Substitutions in a minibinder directed at a CdiI immunity protein

The starting design was a helical minibinder of 91 residues, and the predictions could not place it on its target with any confidence. That target was a CdiI immunity protein domain-containing protein from Actinomycetes, of which the sequence used may be a single domain.

Target sequence: MANIDSDGQLVYLARAYFHQDYDLEAPTPIDVVHTFRDDEPPADVELLKEELRSVVASHPSEDELALLWLKEADAAYDPRDDGLTMTEWFRQMLGALSQATG

Starting binder sequence: SPANRVPVPPEVVEEILREMEEGLREARALAAEIGDPDDRAYLESLLAKMEEYIEEIRELSRRDVVRPYIRLFKVKAKQLRKFVAERKAQQ

A model of the two together, with the target as the first chain:
Amino acid sequence: MANIDSDGQLVYLARAYFHQDYDLEAPTPIDVVHTFRDDEPPADVELLKEELRSVVASHPSEDELALLWLKEADAAYDPRDDGLTMTEWFRQMLGALSQATG
Amino acid sequence: SPANRVPVPPEVVEEILREMEEGLREARALAAEIGDPDDRAYLESLLAKMEEYIEEIRELSRRDVVRPYIRLFKVKAKQLRKFVAERKAQQ
């Protein structure tokens, strides 16, 4: 599994947005991602998209993604509690960041 | 990544902390306007988190600590301001 960049945008998203009170940030977890897209510099949004593409392109297992998101990045939101696979969640995040308007 | 251990320059950390300390003082002044005991307990919990984030940055001024704690501080400050504004609007 690829080493996580602790100073990268994925870790920042997980720690600064998907903190233990993330449900106060927005109505849904995907809307929390929209908040990142809307509030962070466009260059950082593009860096996050690149990180997510790299993770998805490595064809990680569900266990590898769960470790990456929940343990390495330390996110408080577990998408599996909403019935998503980790792969579906990573693809949803990339999709949300790729929707510039609308 | 080598970037995960890069210290933030001390003069930048000091400016960040100065601004956060000012924000904390403003938040305390707003909270003091609210008298209801349950409301005050909630506001005190927000203030305690804001203090905690300042102290974490003081303890370890790496980029992977500073960046998230600045945002978490702002989140708690926003929650406090909204709560106080809502309570005052109901009076």

Every structure and every effect on binding reported here came from computation, not experiment. Each variant was made from the running best, the most favorable design up to that point, and was compared with it.

1. Status of D64Y, in helix 3 of the binder: predicted affinity was roughly retained from the running best. The substitution exchanged a small acidic side chain for a large aromatic one, but neither version had a reliable placement, so there were no contacts to interpret. The starting design remained the running best.

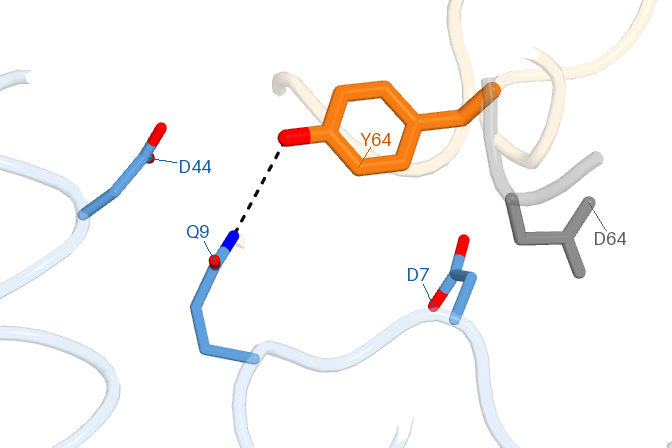
Binder substitution D64Y, with the old binder laid onto the new pose, the old side chain in gray, the new one in orange and target D7, Q9 and D44 in blue. Here and below, any dashes link polar atoms that lie close in one sampled model; a bond that most other predictions lack is treated as absent in the text.

2. As a variant of the running best, L72R, also in helix 3, was predicted to be a weaker binder of the target. A hydrophobic side chain gave way to a long, positively charged one. With the complex uncertain both before and after, contacts could not explain the loss, and L72 was kept.

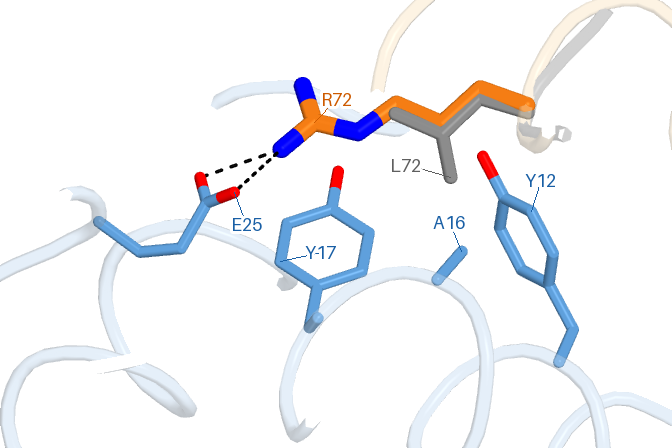
Binder substitution L72R with target Y12, A16, Y17 and E25, the old binder laid onto the new pose.

3. What the P68L variant did to modelled binding, relative to the running best, was reduce it. Leucine usually suits a helix better than proline, but this helix 3 substitution left the binder without a dependable position on the target, and the cause of the decline was unclear. The starting design stood.

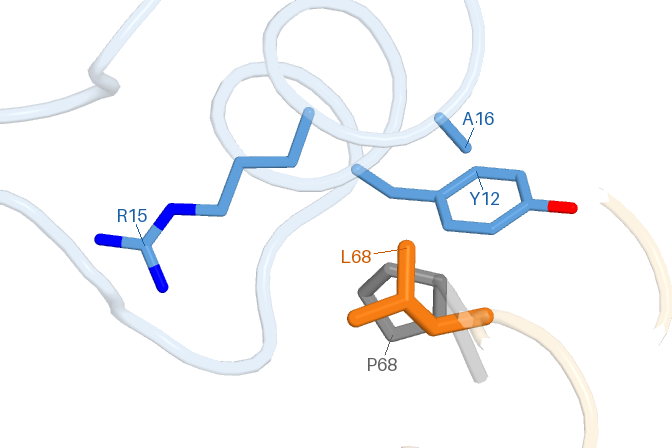
Binder substitution P68L with target Y12, R15 and A16.

4. Q79F, applied farther along helix 3, yielded what was predicted to be a tighter binder of the target. The glutamine version had no settled placement, whereas F79 lay against target D21, in a loop, and L24, in a helix. The nonpolar contact between ring and leucine may have helped to anchor the binder. Q79F was carried forward.

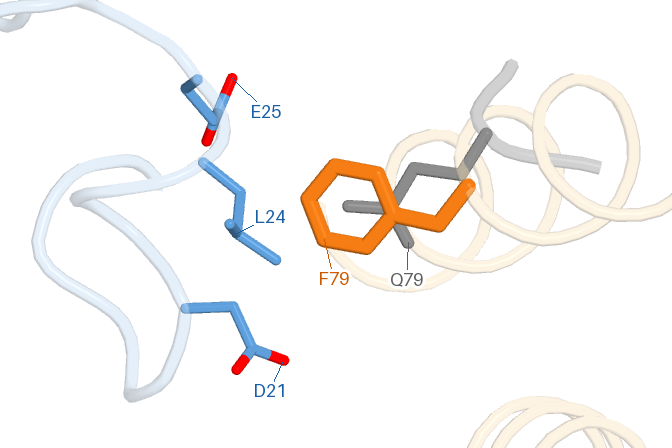
Binder substitution Q79F with target D21, L24 and E25.

5. Relative to the running best, which now contained F79, P68L was expected to bind better. Binder P68 had rested on target Y12, while L68 met the helical residues R15 and A16. Elsewhere, the backbone of binder S1 gained hydrogen bonds to target D5 and D7, and binder N4 gained one to the D7 backbone. Since the same substitution had been unfavorable earlier, its benefit apparently depended on F79, perhaps because the helix first had to be seated. P68L was adopted.

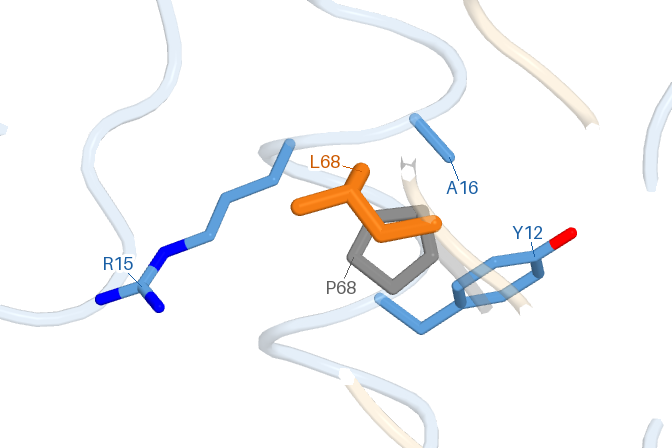
Binder substitution P68L beside target Y12, R15 and A16.

6. R67H, in helix 3: computed binding deteriorated sharply versus the running best. Binder R67 had hydrogen-bonded to target Q9, lain against Y12 and formed salt bridges with E40 and D44. Histidine stayed against Y12 and hydrogen-bonded to it and to E40, but lost the Q9 bond and both salt bridges. A short, mostly neutral side chain was probably a poor match for two carboxylates, and R67 stayed.

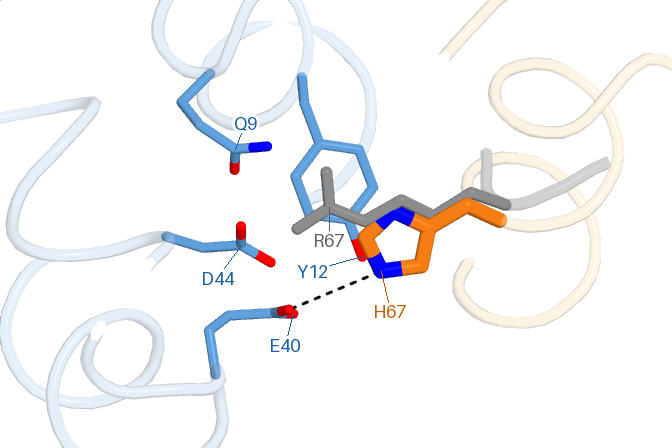
Binder substitution R67H with target Q9, Y12, E40 and D44.

7. Status of D64F: predicted affinity improved over the running best. Binder D64 had held its negative charge close to that of target D7, whereas F64 packed against D7, V11 and Y12, presumably relieving repulsion while covering nonpolar surface. Binder R5, R62 and R63 also gained salt bridges with target D5, D7 and D44, respectively, although binder S1 lost its hydrogen bond to D7. D64F joined the running best.

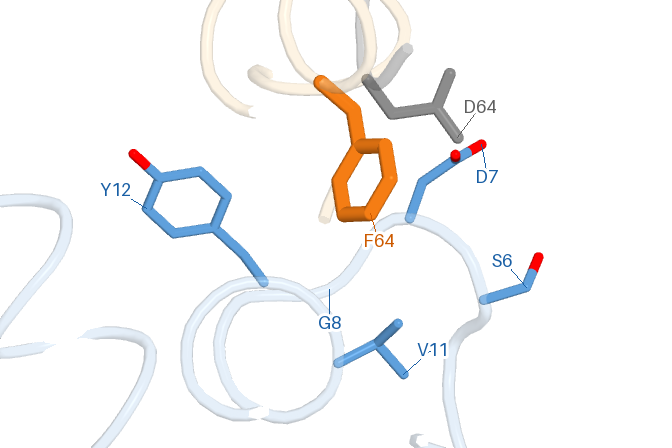
Binder substitution D64F with target S6, D7, G8, V11 and Y12.

8. As a variant of the running best, V75I, in helix 3, was a weaker binder in the model. Binder V75 had only grazed target H19 and E25, and the larger isoleucine made fuller contact with H19. That closer packing did not account for the decline, although the site may have had little room for added bulk. Valine was retained.

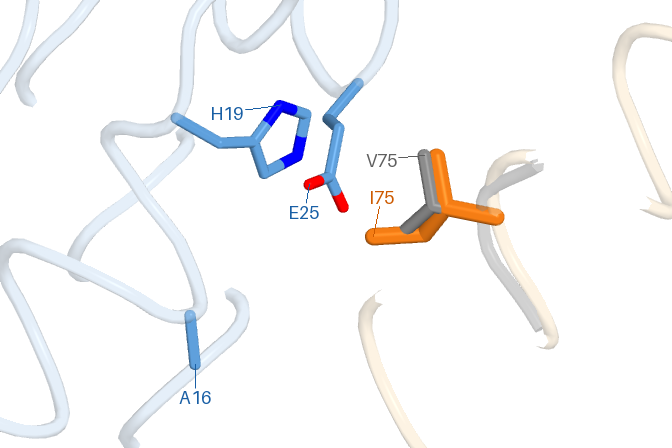
Binder substitution V75I with target A16, H19 and E25.

9. What the R28K variant did to predicted binding, relative to the running best, was essentially nothing. This position lay in helix 1 of the binder, where neither side chain made a persistent contact with the target. An exchange that conserved charge away from the interface probably had little to act on, and it was not carried forward.

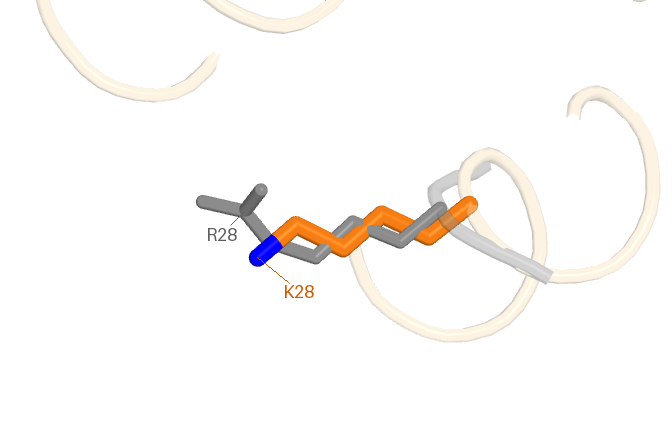
Binder substitution R28K, with no target residue close enough to be drawn.

10. F79R, applied to this binder, yielded a design about equivalent to the running best in computed binding. Where F79 had lain against target D21 and L24, arginine formed salt bridges with D21 and D23 and still touched L24. Binder V75 gained contact with target D21, as did binder K78 and K82 with L24. Charge pairing and this extra packing seemed to compensate for the ring without surpassing it, so F79 remained.

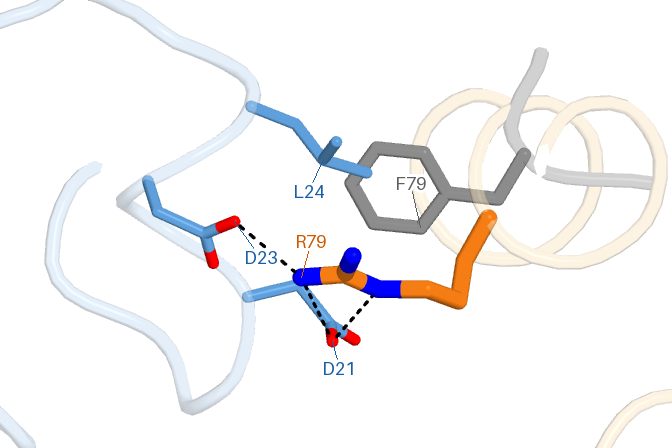
Binder substitution F79R with target D21, D23 and L24.

11. Relative to the running best, N4G, in the binder's N-terminal loop, was predicted to bind better. N4 had packed against target D7 and hydrogen-bonded to its backbone, whereas glycine scarcely reached it. The salt bridge between binder R63 and target D44 also disappeared. These losses did not explain the gain, though glycine's conformational freedom may have eased strain in the loop. N4G was carried forward.

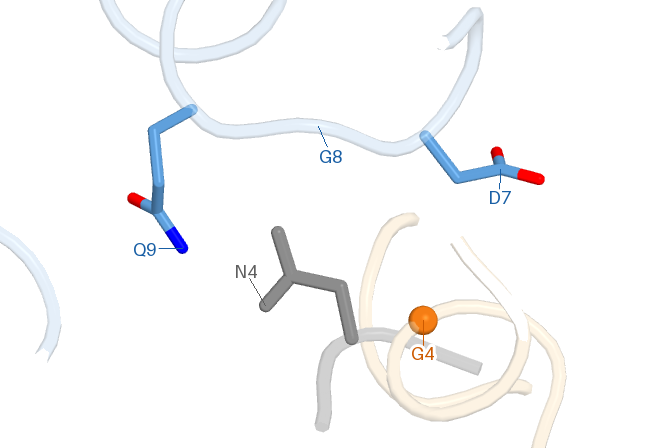
Binder substitution N4G with target D7, G8 and Q9.

12. R71F, in helix 3: modelled binding deteriorated greatly versus the running best. Binder R71 had packed against target A16 and Y17, hydrogen-bonded to Y17 and the A16 backbone, and formed a salt bridge with E25. With phenylalanine, the binder could no longer be placed reliably, plausibly because the ring could supply none of those polar interactions. The variant was discarded.

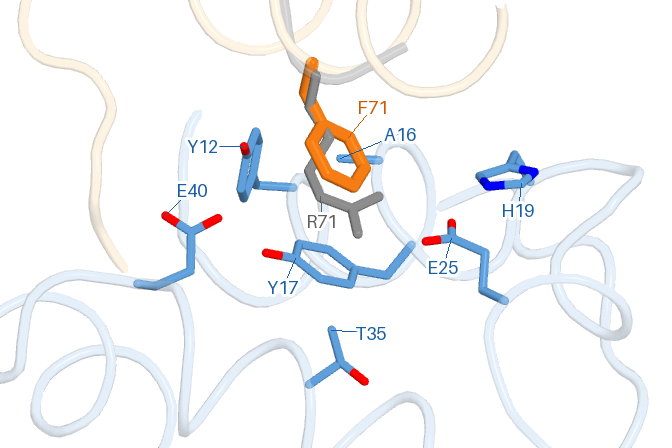
Binder substitution R71F with target Y12, A16, Y17, H19, E25, T35 and E40, the variant laid onto the earlier design's pose.

13. Status of R71M: predicted affinity was much diminished versus the running best. Methionine lay against target R15 and A16 but had neither the hydrogen bonds nor the salt bridge of arginine. The binder shifted, so that its L72 left target H19 and its K76 lost a salt bridge with target D21. Length and flexibility alone appeared insufficient to hold the helix in place, and R71 was kept.

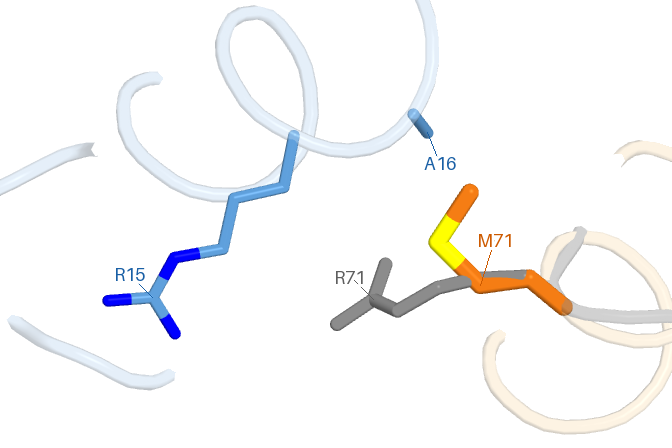
Binder substitution R71M with target R15 and A16, the old binder laid onto the new pose.

14. L68F, applied to the running best, yielded a looser binder of the target in the prediction. Binder L68 by then contacted target Y12, R15 and A16. Phenylalanine kept only the latter two, and binder F64, one helical turn away, lost its contact with target V11. The bulkier ring probably disturbed the fit of both side chains, so leucine stayed.

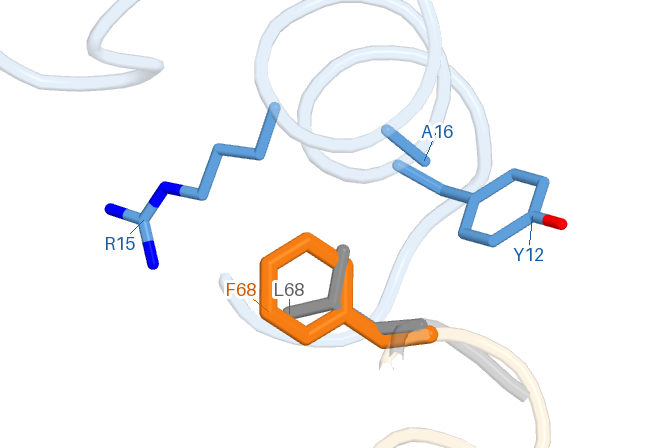
Binder substitution L68F with target Y12, R15 and A16.

15. Relative to the running best, F64Y was expected to bind far worse. Binder F64 had reached target D7, V11 and Y12, but tyrosine touched only D7. The added hydroxyl may have been hard to accommodate against the nonpolar patch. Tyrosine had likewise offered no advantage over aspartate in the starting design, although no reliable complex existed then. F64 was retained.

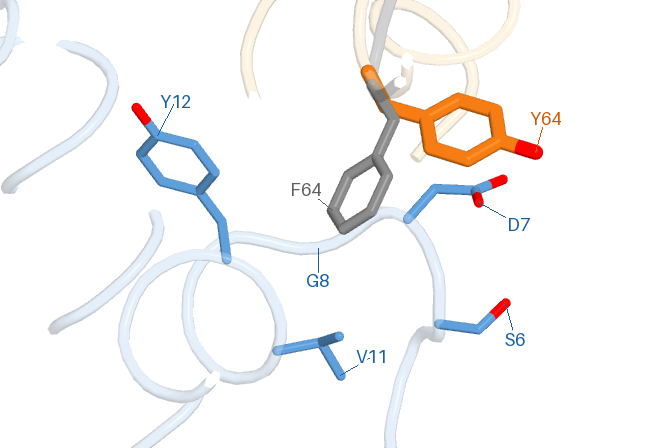
Binder substitution F64Y with target S6, D7, G8, V11 and Y12.

16. L72F: computed binding deteriorated versus the running best. Binder L72 had sat against target A16 and H19, whereas phenylalanine met R15 instead, and the adjacent binder R71 lost its hydrogen bond to target Y17. The ring seemingly did not fit the space that leucine occupied and unsettled its neighbor. The running best was unchanged.

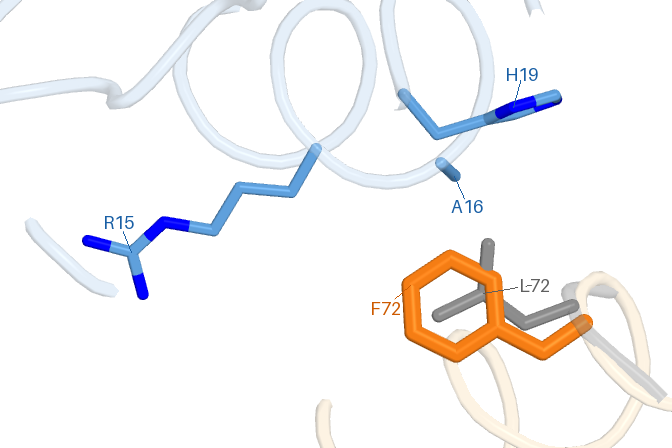
Binder substitution L72F with target R15, A16 and H19.

17. As a variant of the running best, R71H was predicted to be a weaker binder. Histidine preserved the packing against target A16 and Y17 and the hydrogen bond to the A16 backbone, but lost the Y17 hydrogen bond and the E25 salt bridge. Target E25 instead paired with binder K78 and touched binder F79. This partial preservation may explain why the penalty was milder than with phenylalanine or methionine. Arginine again stayed.

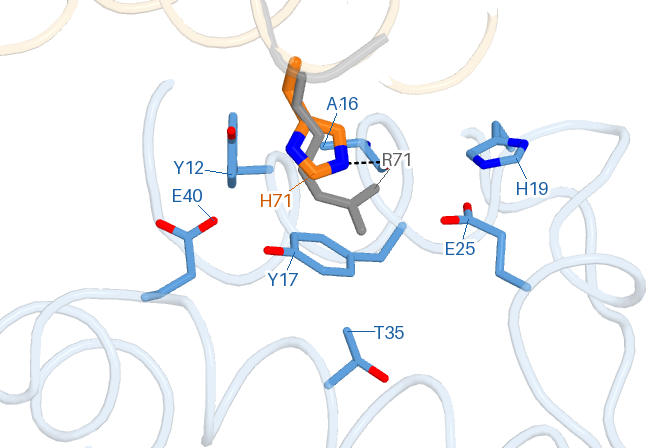
Binder substitution R71H with target Y12, A16, Y17, H19, E25, T35 and E40.

18. What the L72N variant did to predicted binding, relative to the running best, was reduce it severely. Leucine's packing against target A16 and H19 gave way to glancing contacts with R15, A16 and H19. Together with the arginine and phenylalanine variants, this suggested that the position needed a nonpolar side chain of moderate size. L72N was not adopted.

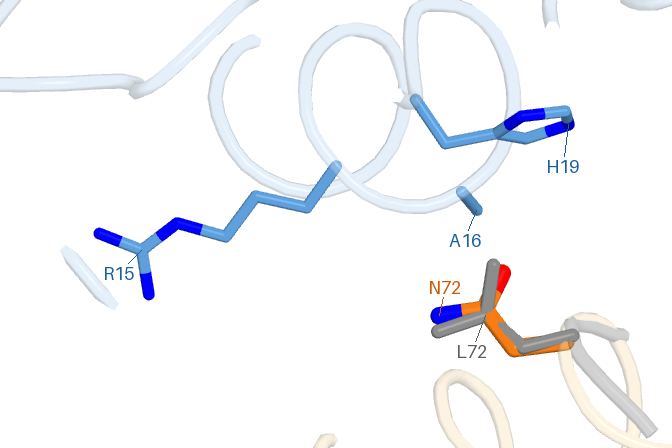
Binder substitution L72N with target R15, A16 and H19.

The best design overall was variant 11, which combined N4G, D64F, P68L and Q79F. It was predicted to bind far better than the starting design, and its interface was modelled with confidence.

Final binder sequence: SPAGRVPVPPEVVEEILREMEEGLREARALAAEIGDPDDRAYLESLLAKMEEYIEEIRELSRRFVVRLYIRLFKVKAKFLRKFVAERKAQQ

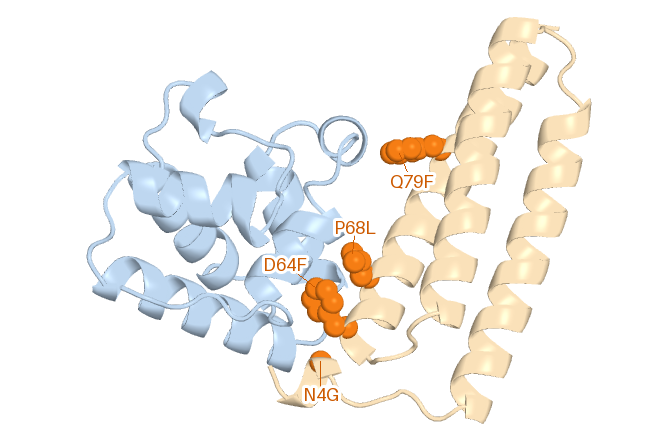
The whole final complex, with the target in pale blue, the binder in pale orange and the side chains that differ from the start as orange spheres.

Taken together, the predictions favored an interface carried by one face of binder helix 3. They favored arginine at position 67, reaching target Q9, Y12, E40 and D44, and at position 71, engaging A16, Y17 and E25. Around these they preferred closely fitted nonpolar side chains: phenylalanine at 64 against target D7, V11 and Y12, leucine at 68 against Y12, R15 and A16 once F79 was present, and leucine at 72 against A16 and H19. Binder position 79 accepted phenylalanine or arginine beside target D21 and L24. At the margins, binder S1, R62 and K76 made polar contacts with target D5, D7 and D21, respectively, though none was tested by substitution, and glycine was preferred to asparagine at binder position 4.

The predictions argued against every replacement tried for binder R67 or R71, and against aspartate or tyrosine in place of F64. They also disfavored phenylalanine at 68 or 72, arginine or asparagine at 72, and isoleucine at 75. In these models, the target rewarded long basic side chains directed at its acidic residues and nonpolar side chains sized to their sites.